The surface covered by this antibody Fv was largely helical, with aromatic and aliphatic side chains lying among arginines and lysines and a loop alongside. It belonged to a bacterial protein containing the Mrr-like N-terminal domain of restriction system proteins.

Target sequence: MAVPNFQEFFWPLLELASDGQEHTLTEAAEVVARRFGLTEAERNEPLPSGKQTRFWNRLSWARTYLQKAQLLASAGRARFRITERGRKVLEEHPPALDVSYLLE

Starting Fv: VH: QVQLVQSGAEVKKPGASVKVSCKVSGYTIIDYAIHWVRQAPGKGLEWMGGFIPDINYRIYAQKFQGRVTMTEDTSTDTAYMELSSLRSEDTAVYYCATRVFDESPYLILDPWGRGTLVTVSS VL: QSALTQPPSASGSPGQSVTISCTGTSSDVRGYDYVSWYQQHPGKAPKLMIYEDSKRPSGVPDRFSGSKSGNTASLTVSGLQAEDEADYYCSSSDFLGLRAVFGTGTKVTVL

All structures and outcomes here were computed by a prediction model, not measured. HC and LC denote the binder's heavy and light chains, each numbered sequentially. Every step made substitutions in the template, the best design up to that point.

## Step 1: HC Y27N + Y106F

HC Y27, in CDR-H1, grazed target P48, while HC Y106, in CDR-H3, lay against target K68. The variant carrying Y27N + Y106F was predicted to match the template, which was retained. N27 settled against P48, and F106 met target T64 as well as K68. The tyrosine hydroxyls seemed dispensable, though opposing effects could have cancelled.

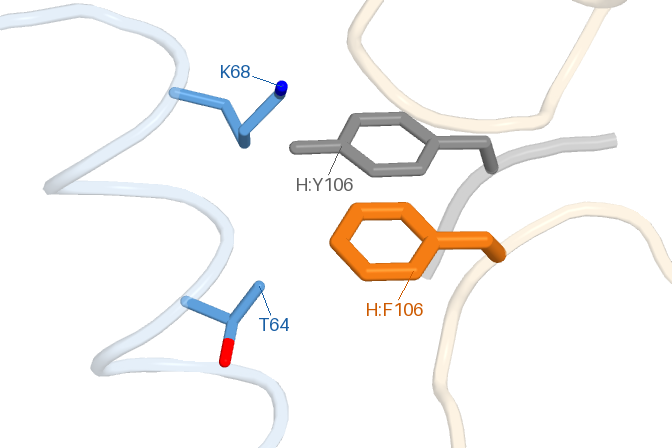
HC Y106F near target T64 and K68, with the old side chain gray, the new one orange and target residues blue. These views use one predicted model apiece and draw its polar contacts as dashes; a bond that most other predictions lack is treated as absent in the text.

## Step 2: HC Y32L

HC Y32, in CDR-H1, had no consistent contact with the target. The model indicated improved binding for Y32L, which became the template. Leucine made no steady contact either, but the HC F101 backbone gained a hydrogen bond to target N57. The smaller side chain may have helped indirectly by letting CDR-H3 settle.

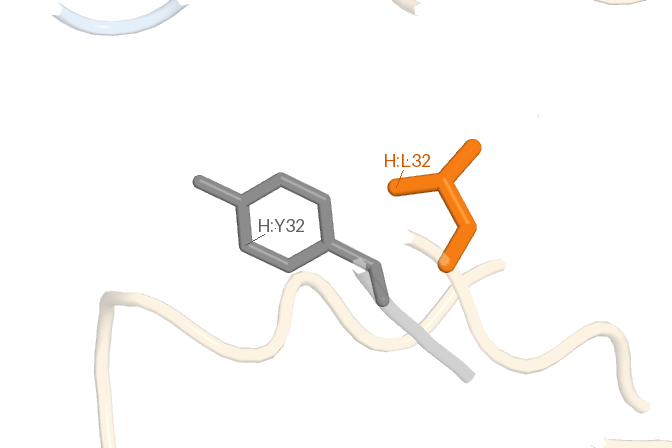
HC Y32L, with no target residue close enough to draw.

## Step 3: LC F95Y

LC F95, in CDR-L3, touched target K68, A69 and L103, and its backbone hydrogen-bonded to K68. After F95Y, the binder was expected to hold on about as tightly as the template, so phenylalanine stayed. Tyrosine kept the K68 interactions and hydrogen-bonded to the target L102 backbone but left A69 and L103, apparently an even trade. HC D102 also reached target K51.

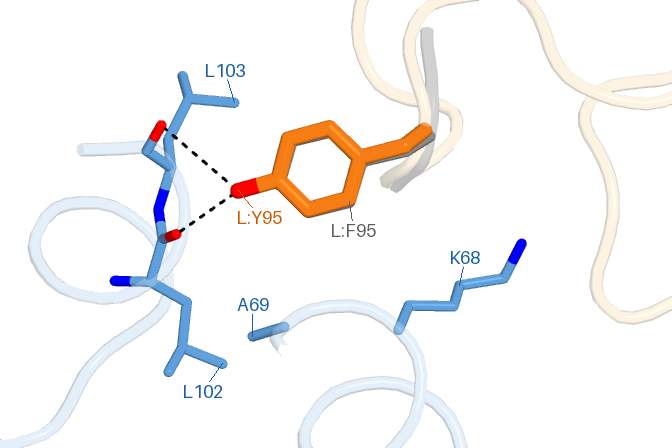
LC F95Y with target K68, A69, L102 and L103.

## Step 4: HC D54Q

HC D54, in CDR-H2, touched target N5 and formed a salt bridge with target R58. Given D54Q, the binder was predicted to bind better, and this became the template. Glutamine lay along N5, F6 and R58, hydrogen-bonding to R58 and the F6 backbone. Its extra length and its amide, both donor and acceptor, probably more than repaid the lost charge pair.

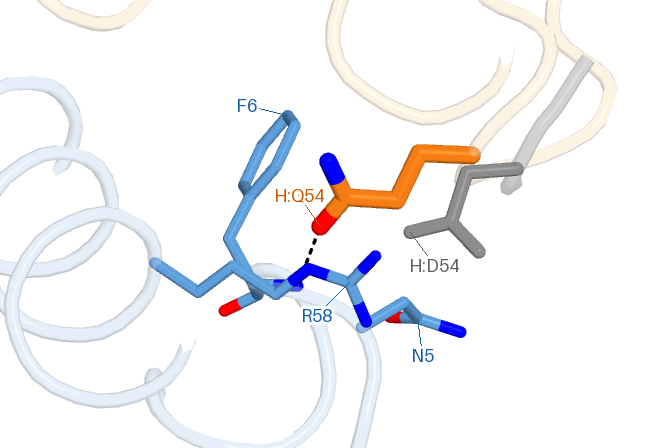
HC D54Q with target N5, F6 and R58.

## Step 5: HC Y57F + P105F

HC Y57, in CDR-H2, rested on target V99, and HC P105, in CDR-H3, on target W61. Y57F + P105F was modelled as a stronger binder, and both substitutions were carried forward. F57 kept the V99 contact, while F105 spread across target S60, W61 and T64 and hydrogen-bonded through its backbone to K68. Broader coverage of this helix was a plausible reason, but neither substitution was tested alone.

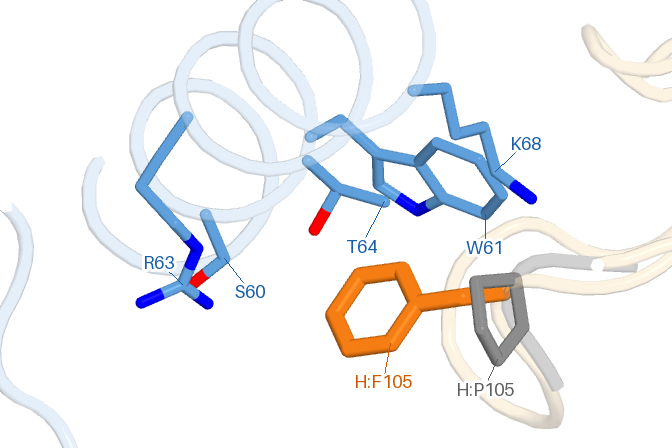
HC P105F with target S60, W61, R63, T64 and K68.

## Step 6: LC F95Y

In the updated template, LC F95 still contacted target K68, A69 and L103. With F95Y introduced, the computed verdict was no change, and the template stood. Tyrosine stayed against K68 and hydrogen-bonded to the target backbone at L102 and L103. Again, polar bonds seemed only to offset the nonpolar contact they replaced.

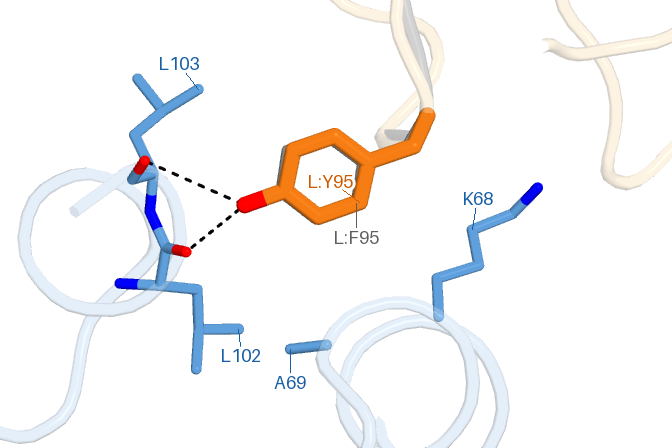
LC F95Y beside target K68, A69, L102 and L103.

## Step 7: HC F101Y + D102F

In CDR-H3, HC F101 lay against target W61, with backbone hydrogen bonds to N57 and W61. HC D102 touched target L47, K51 and Q52 and hydrogen-bonded to S49. The F101Y + D102F variant underperformed the template in the prediction and was dropped. Y101 had no stable contact, and F102 met W61 instead of the target loop. HC F105 also shifted from S60 to K68, and HC I52 gained contact with F6. CDR-H3 had apparently rearranged, sacrificing its anchors at both substituted positions.

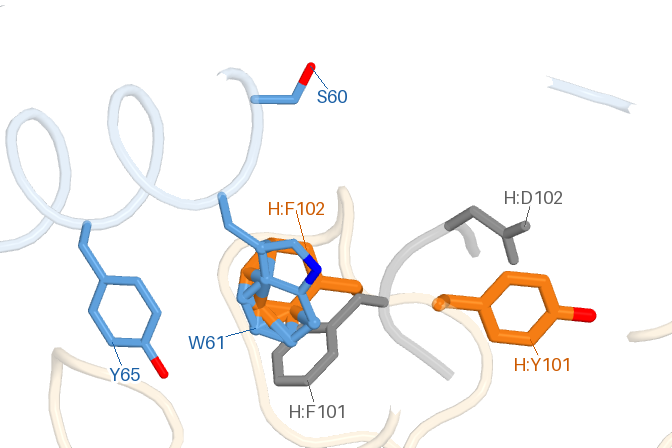
HC D102F and F101Y with target S60, W61 and Y65, the old binder laid onto the new pose.

## Step 8: HC Y27T + R99G

HC Y27 now covered target P48 and S49, and HC R99, in CDR-H3, leaned on target W61. The model indicated impaired binding for Y27T + R99G, so neither was kept. T27 touched only P48, and G99 made no lasting contact. Glycine removed the side chain against tryptophan and may have loosened CDR-H3, though the threonine could have contributed too.

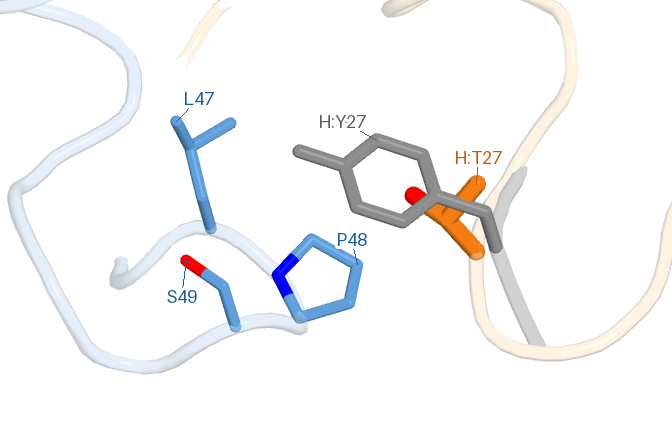
HC Y27T with target L47, P48 and S49.

## Step 9: HC I52R

HC I52, in CDR-H2, only brushed target F6 and Y65. After I52R, the binder was expected to hold on more loosely, and isoleucine remained. Arginine pressed against F6 and hydrogen-bonded to Y65, so the contacts alone did not explain the result. Burying a charge in this aromatic patch may have cost more than the bond returned.

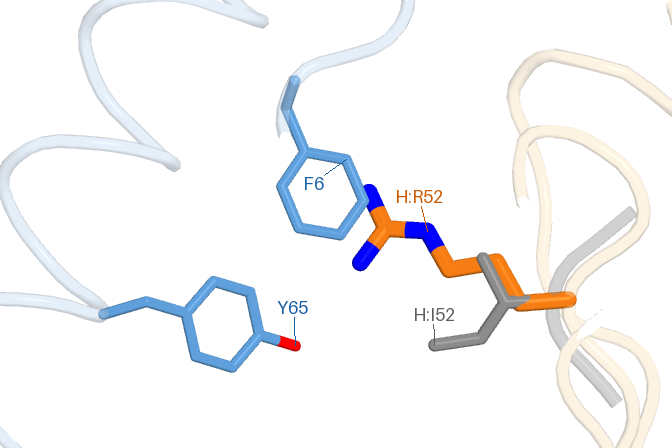
HC I52R with target F6 and Y65.

## Step 10: HC F57S + D102Y

HC F57 rested on target V99, and HC D102 engaged the target loop from L47 to Q52. Given F57S + D102Y, the binder was predicted to bind far worse, and the template was kept. S57 lost V99, and Y102 merely skimmed W61. HC R99 and the HC F101 backbone also let go of W61, and LC L96 of K68. Giving up nonpolar and polar anchors together probably unsettled the wider interface.

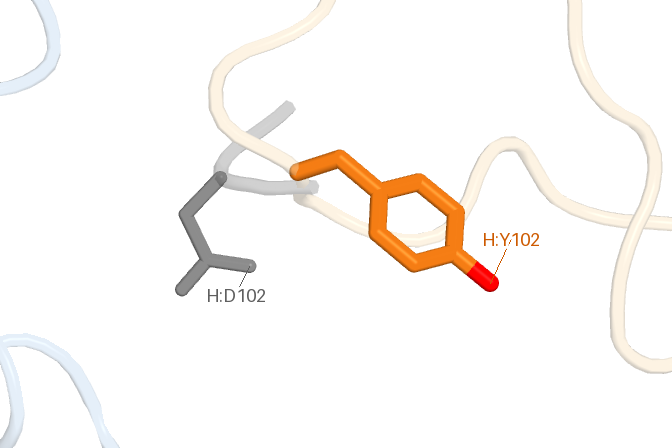
HC D102Y, the old binder laid onto the new pose, with no target residue close enough to draw.

## Step 11: LC V29R

LC V29, in CDR-L1, made no regular contact with the target. V29R was modelled as an equally effective binder and was not adopted. Arginine also found no steady partner, suggesting that this position lay outside the working interface.

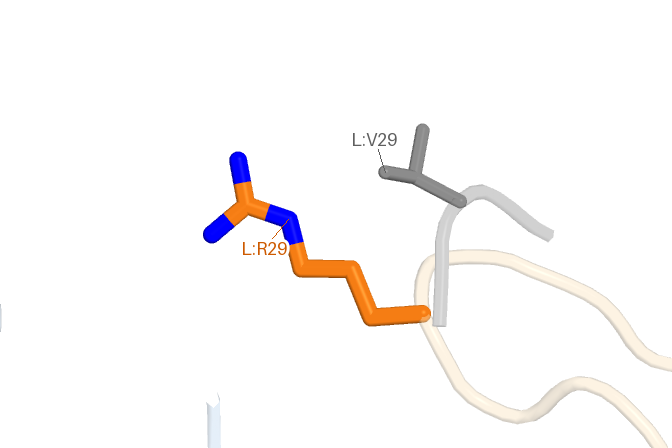
LC V29R, the old binder laid onto the new pose, with no target residue near enough to draw.

## Step 12: HC D31F + Q54E

HC D31, in CDR-H1, touched target L47 and formed salt bridges with R54 and R58. HC Q54 lay along target N5, F6 and R58. With D31F + Q54E introduced, the computed verdict was severe impairment, and the pair was discarded. F31 merely leaned on R54. E54 kept the F6 backbone bond and formed a salt bridge with R58, but lost its packing against F6, while HC Y106 gained a hydrogen bond to K68. Losing D31's charge pairing was a likely cause, although it was not isolated.

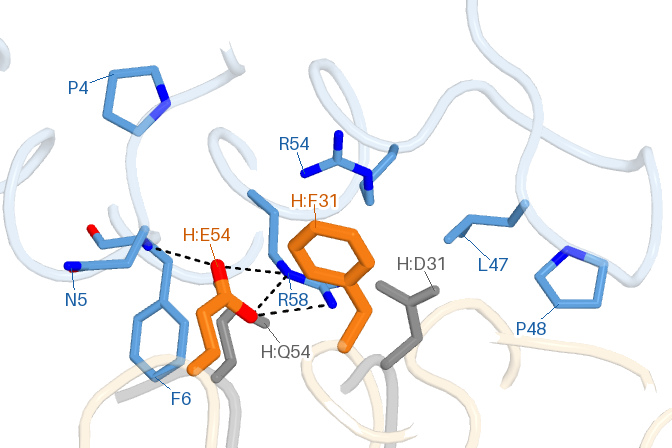
HC Q54E and D31F with target P4, N5, F6, L47, P48, R54 and R58.

## Step 13: HC Q54D

HC Q54 hydrogen-bonded to target R58 and the F6 backbone. The variant carrying Q54D was predicted to underperform the template, so glutamine stayed. Aspartate touched N5 and restored the R58 salt bridge but lost F6, while the LC F95 backbone regained its bond to K68. This mirrored step 4, suggesting that reaching F6 mattered more than charge.

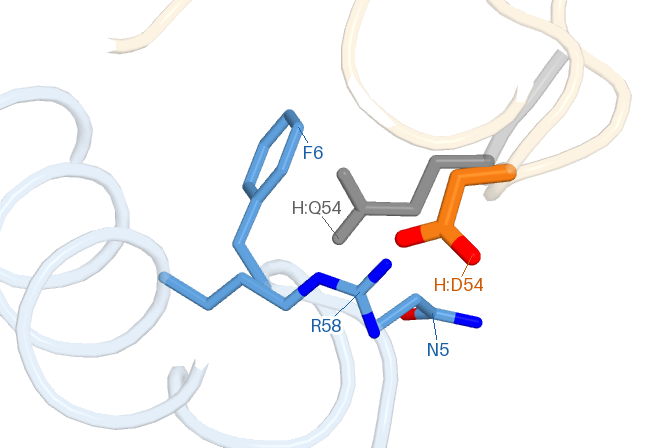
HC Q54D with target N5, F6 and R58.

## Step 14: HC D102I

HC D102 hydrogen-bonded to target S49 amid L47, K51 and Q52. The model indicated impaired binding for D102I, which was set aside. Isoleucine left that loop and only grazed W61, and HC F105 lost target S60. Like phenylalanine and tyrosine earlier, it failed to engage the loop, which appeared to favor a small polar partner.

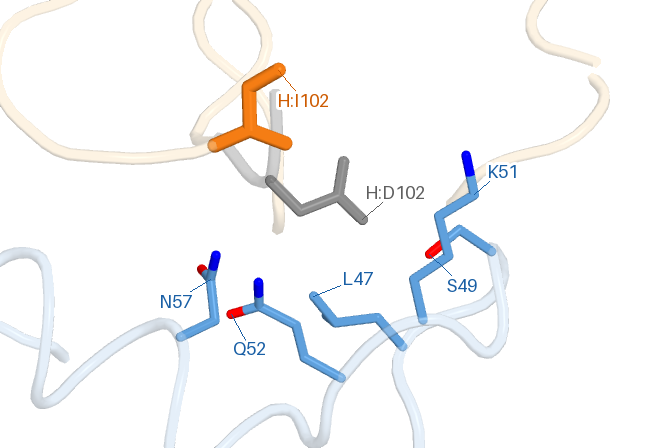
HC D102I with target L47, S49, K51, Q52 and N57.

## Step 15: HC Q54W

HC Q54 spanned target N5, F6 and R58. After Q54W, the binder was expected to hold on far more loosely, and the template stood. Tryptophan touched only F6 and made no hydrogen bonds, while HC D31 lost target L47 and HC I55 lost V99. The bulky ring probably pushed its neighbors away, so F6 contact alone was not enough.

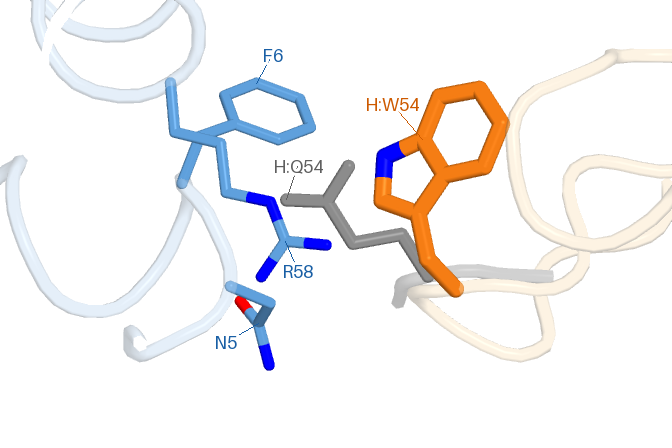
HC Q54W with target N5, F6 and R58.

## Step 16: LC L96I + L98F

In CDR-L3, LC L96 contacted target Y65, K68, L102 and L103, and LC L98 contacted V99 and L103. Given L96I + L98F, the binder was predicted to bind worse, and both leucines were retained. I96 kept the same partners and F98 added Y65, but LC F95 lost L103. The new shapes may have crowded this patch, though the contacts explained little.

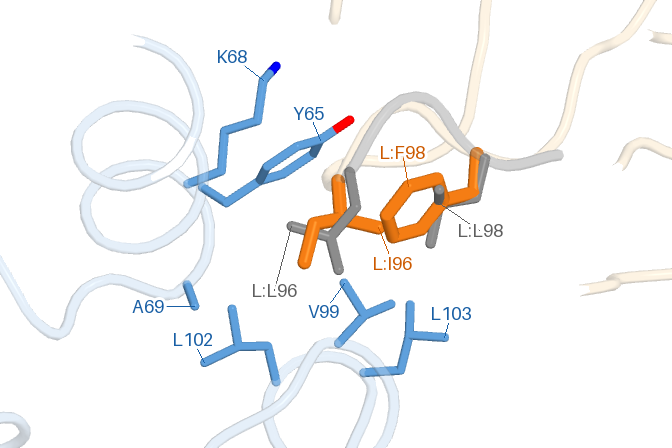
LC L96I and L98F with target Y65, K68, A69, V99, L102 and L103.

## The final design and the target's preferences

The best design came from step 5. It carried HC Y32L + D54Q + Y57F + P105F and was predicted, with a confidently modelled interface, to bind far better than the starting Fv.

Final Fv: VH: QVQLVQSGAEVKKPGASVKVSCKVSGYTIIDLAIHWVRQAPGKGLEWMGGFIPQINFRIYAQKFQGRVTMTEDTSTDTAYMELSSLRSEDTAVYYCATRVFDESFYLILDPWGRGTLVTVSS VL: QSALTQPPSASGSPGQSVTISCTGTSSDVRGYDYVSWYQQHPGKAPKLMIYEDSKRPSGVPDRFSGSKSGNTASLTVSGLQAEDEADYYCSSSDFLGLRAVFGTGTKVTVL

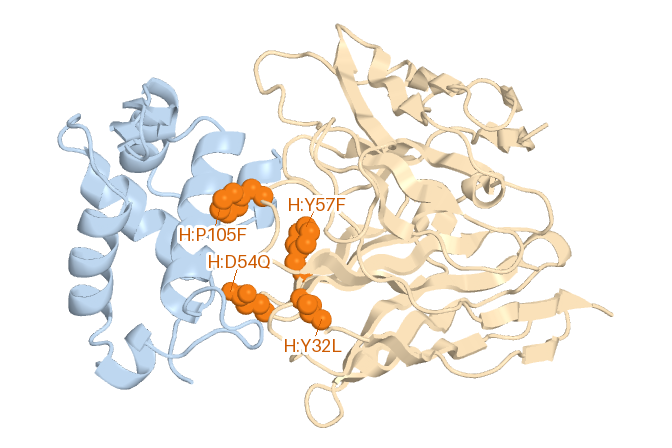
The final complex, with the target pale blue, the binder pale orange and side chains that differ from the start as orange spheres.

The predictions favored polar partners on one side of the site: an acid at HC 31 for target R54 and R58, glutamine at HC 54 to reach both R58 and the F6 backbone, and aspartate at HC 102 for the loop around S49. Around target W61 they favored HC R99, F101 and F105, with leucine behind the interface at HC 32. The patch around target V99, L102 and L103 suited nonpolar side chains: HC I55 and F57, LC L96 and L98, and either phenylalanine or tyrosine at LC 95. Support for HC 31, 57, 99, 101 and 105 and the LC leucines came only from paired substitutions, and HC I55 was never varied.

The predictions argued against aspartate or tryptophan at HC 54, bulky hydrophobic residues at HC 102 and arginine at HC 52. They favored preserving the existing polar anchors, since an extra hydrogen bond or salt bridge did not by itself improve modelled binding.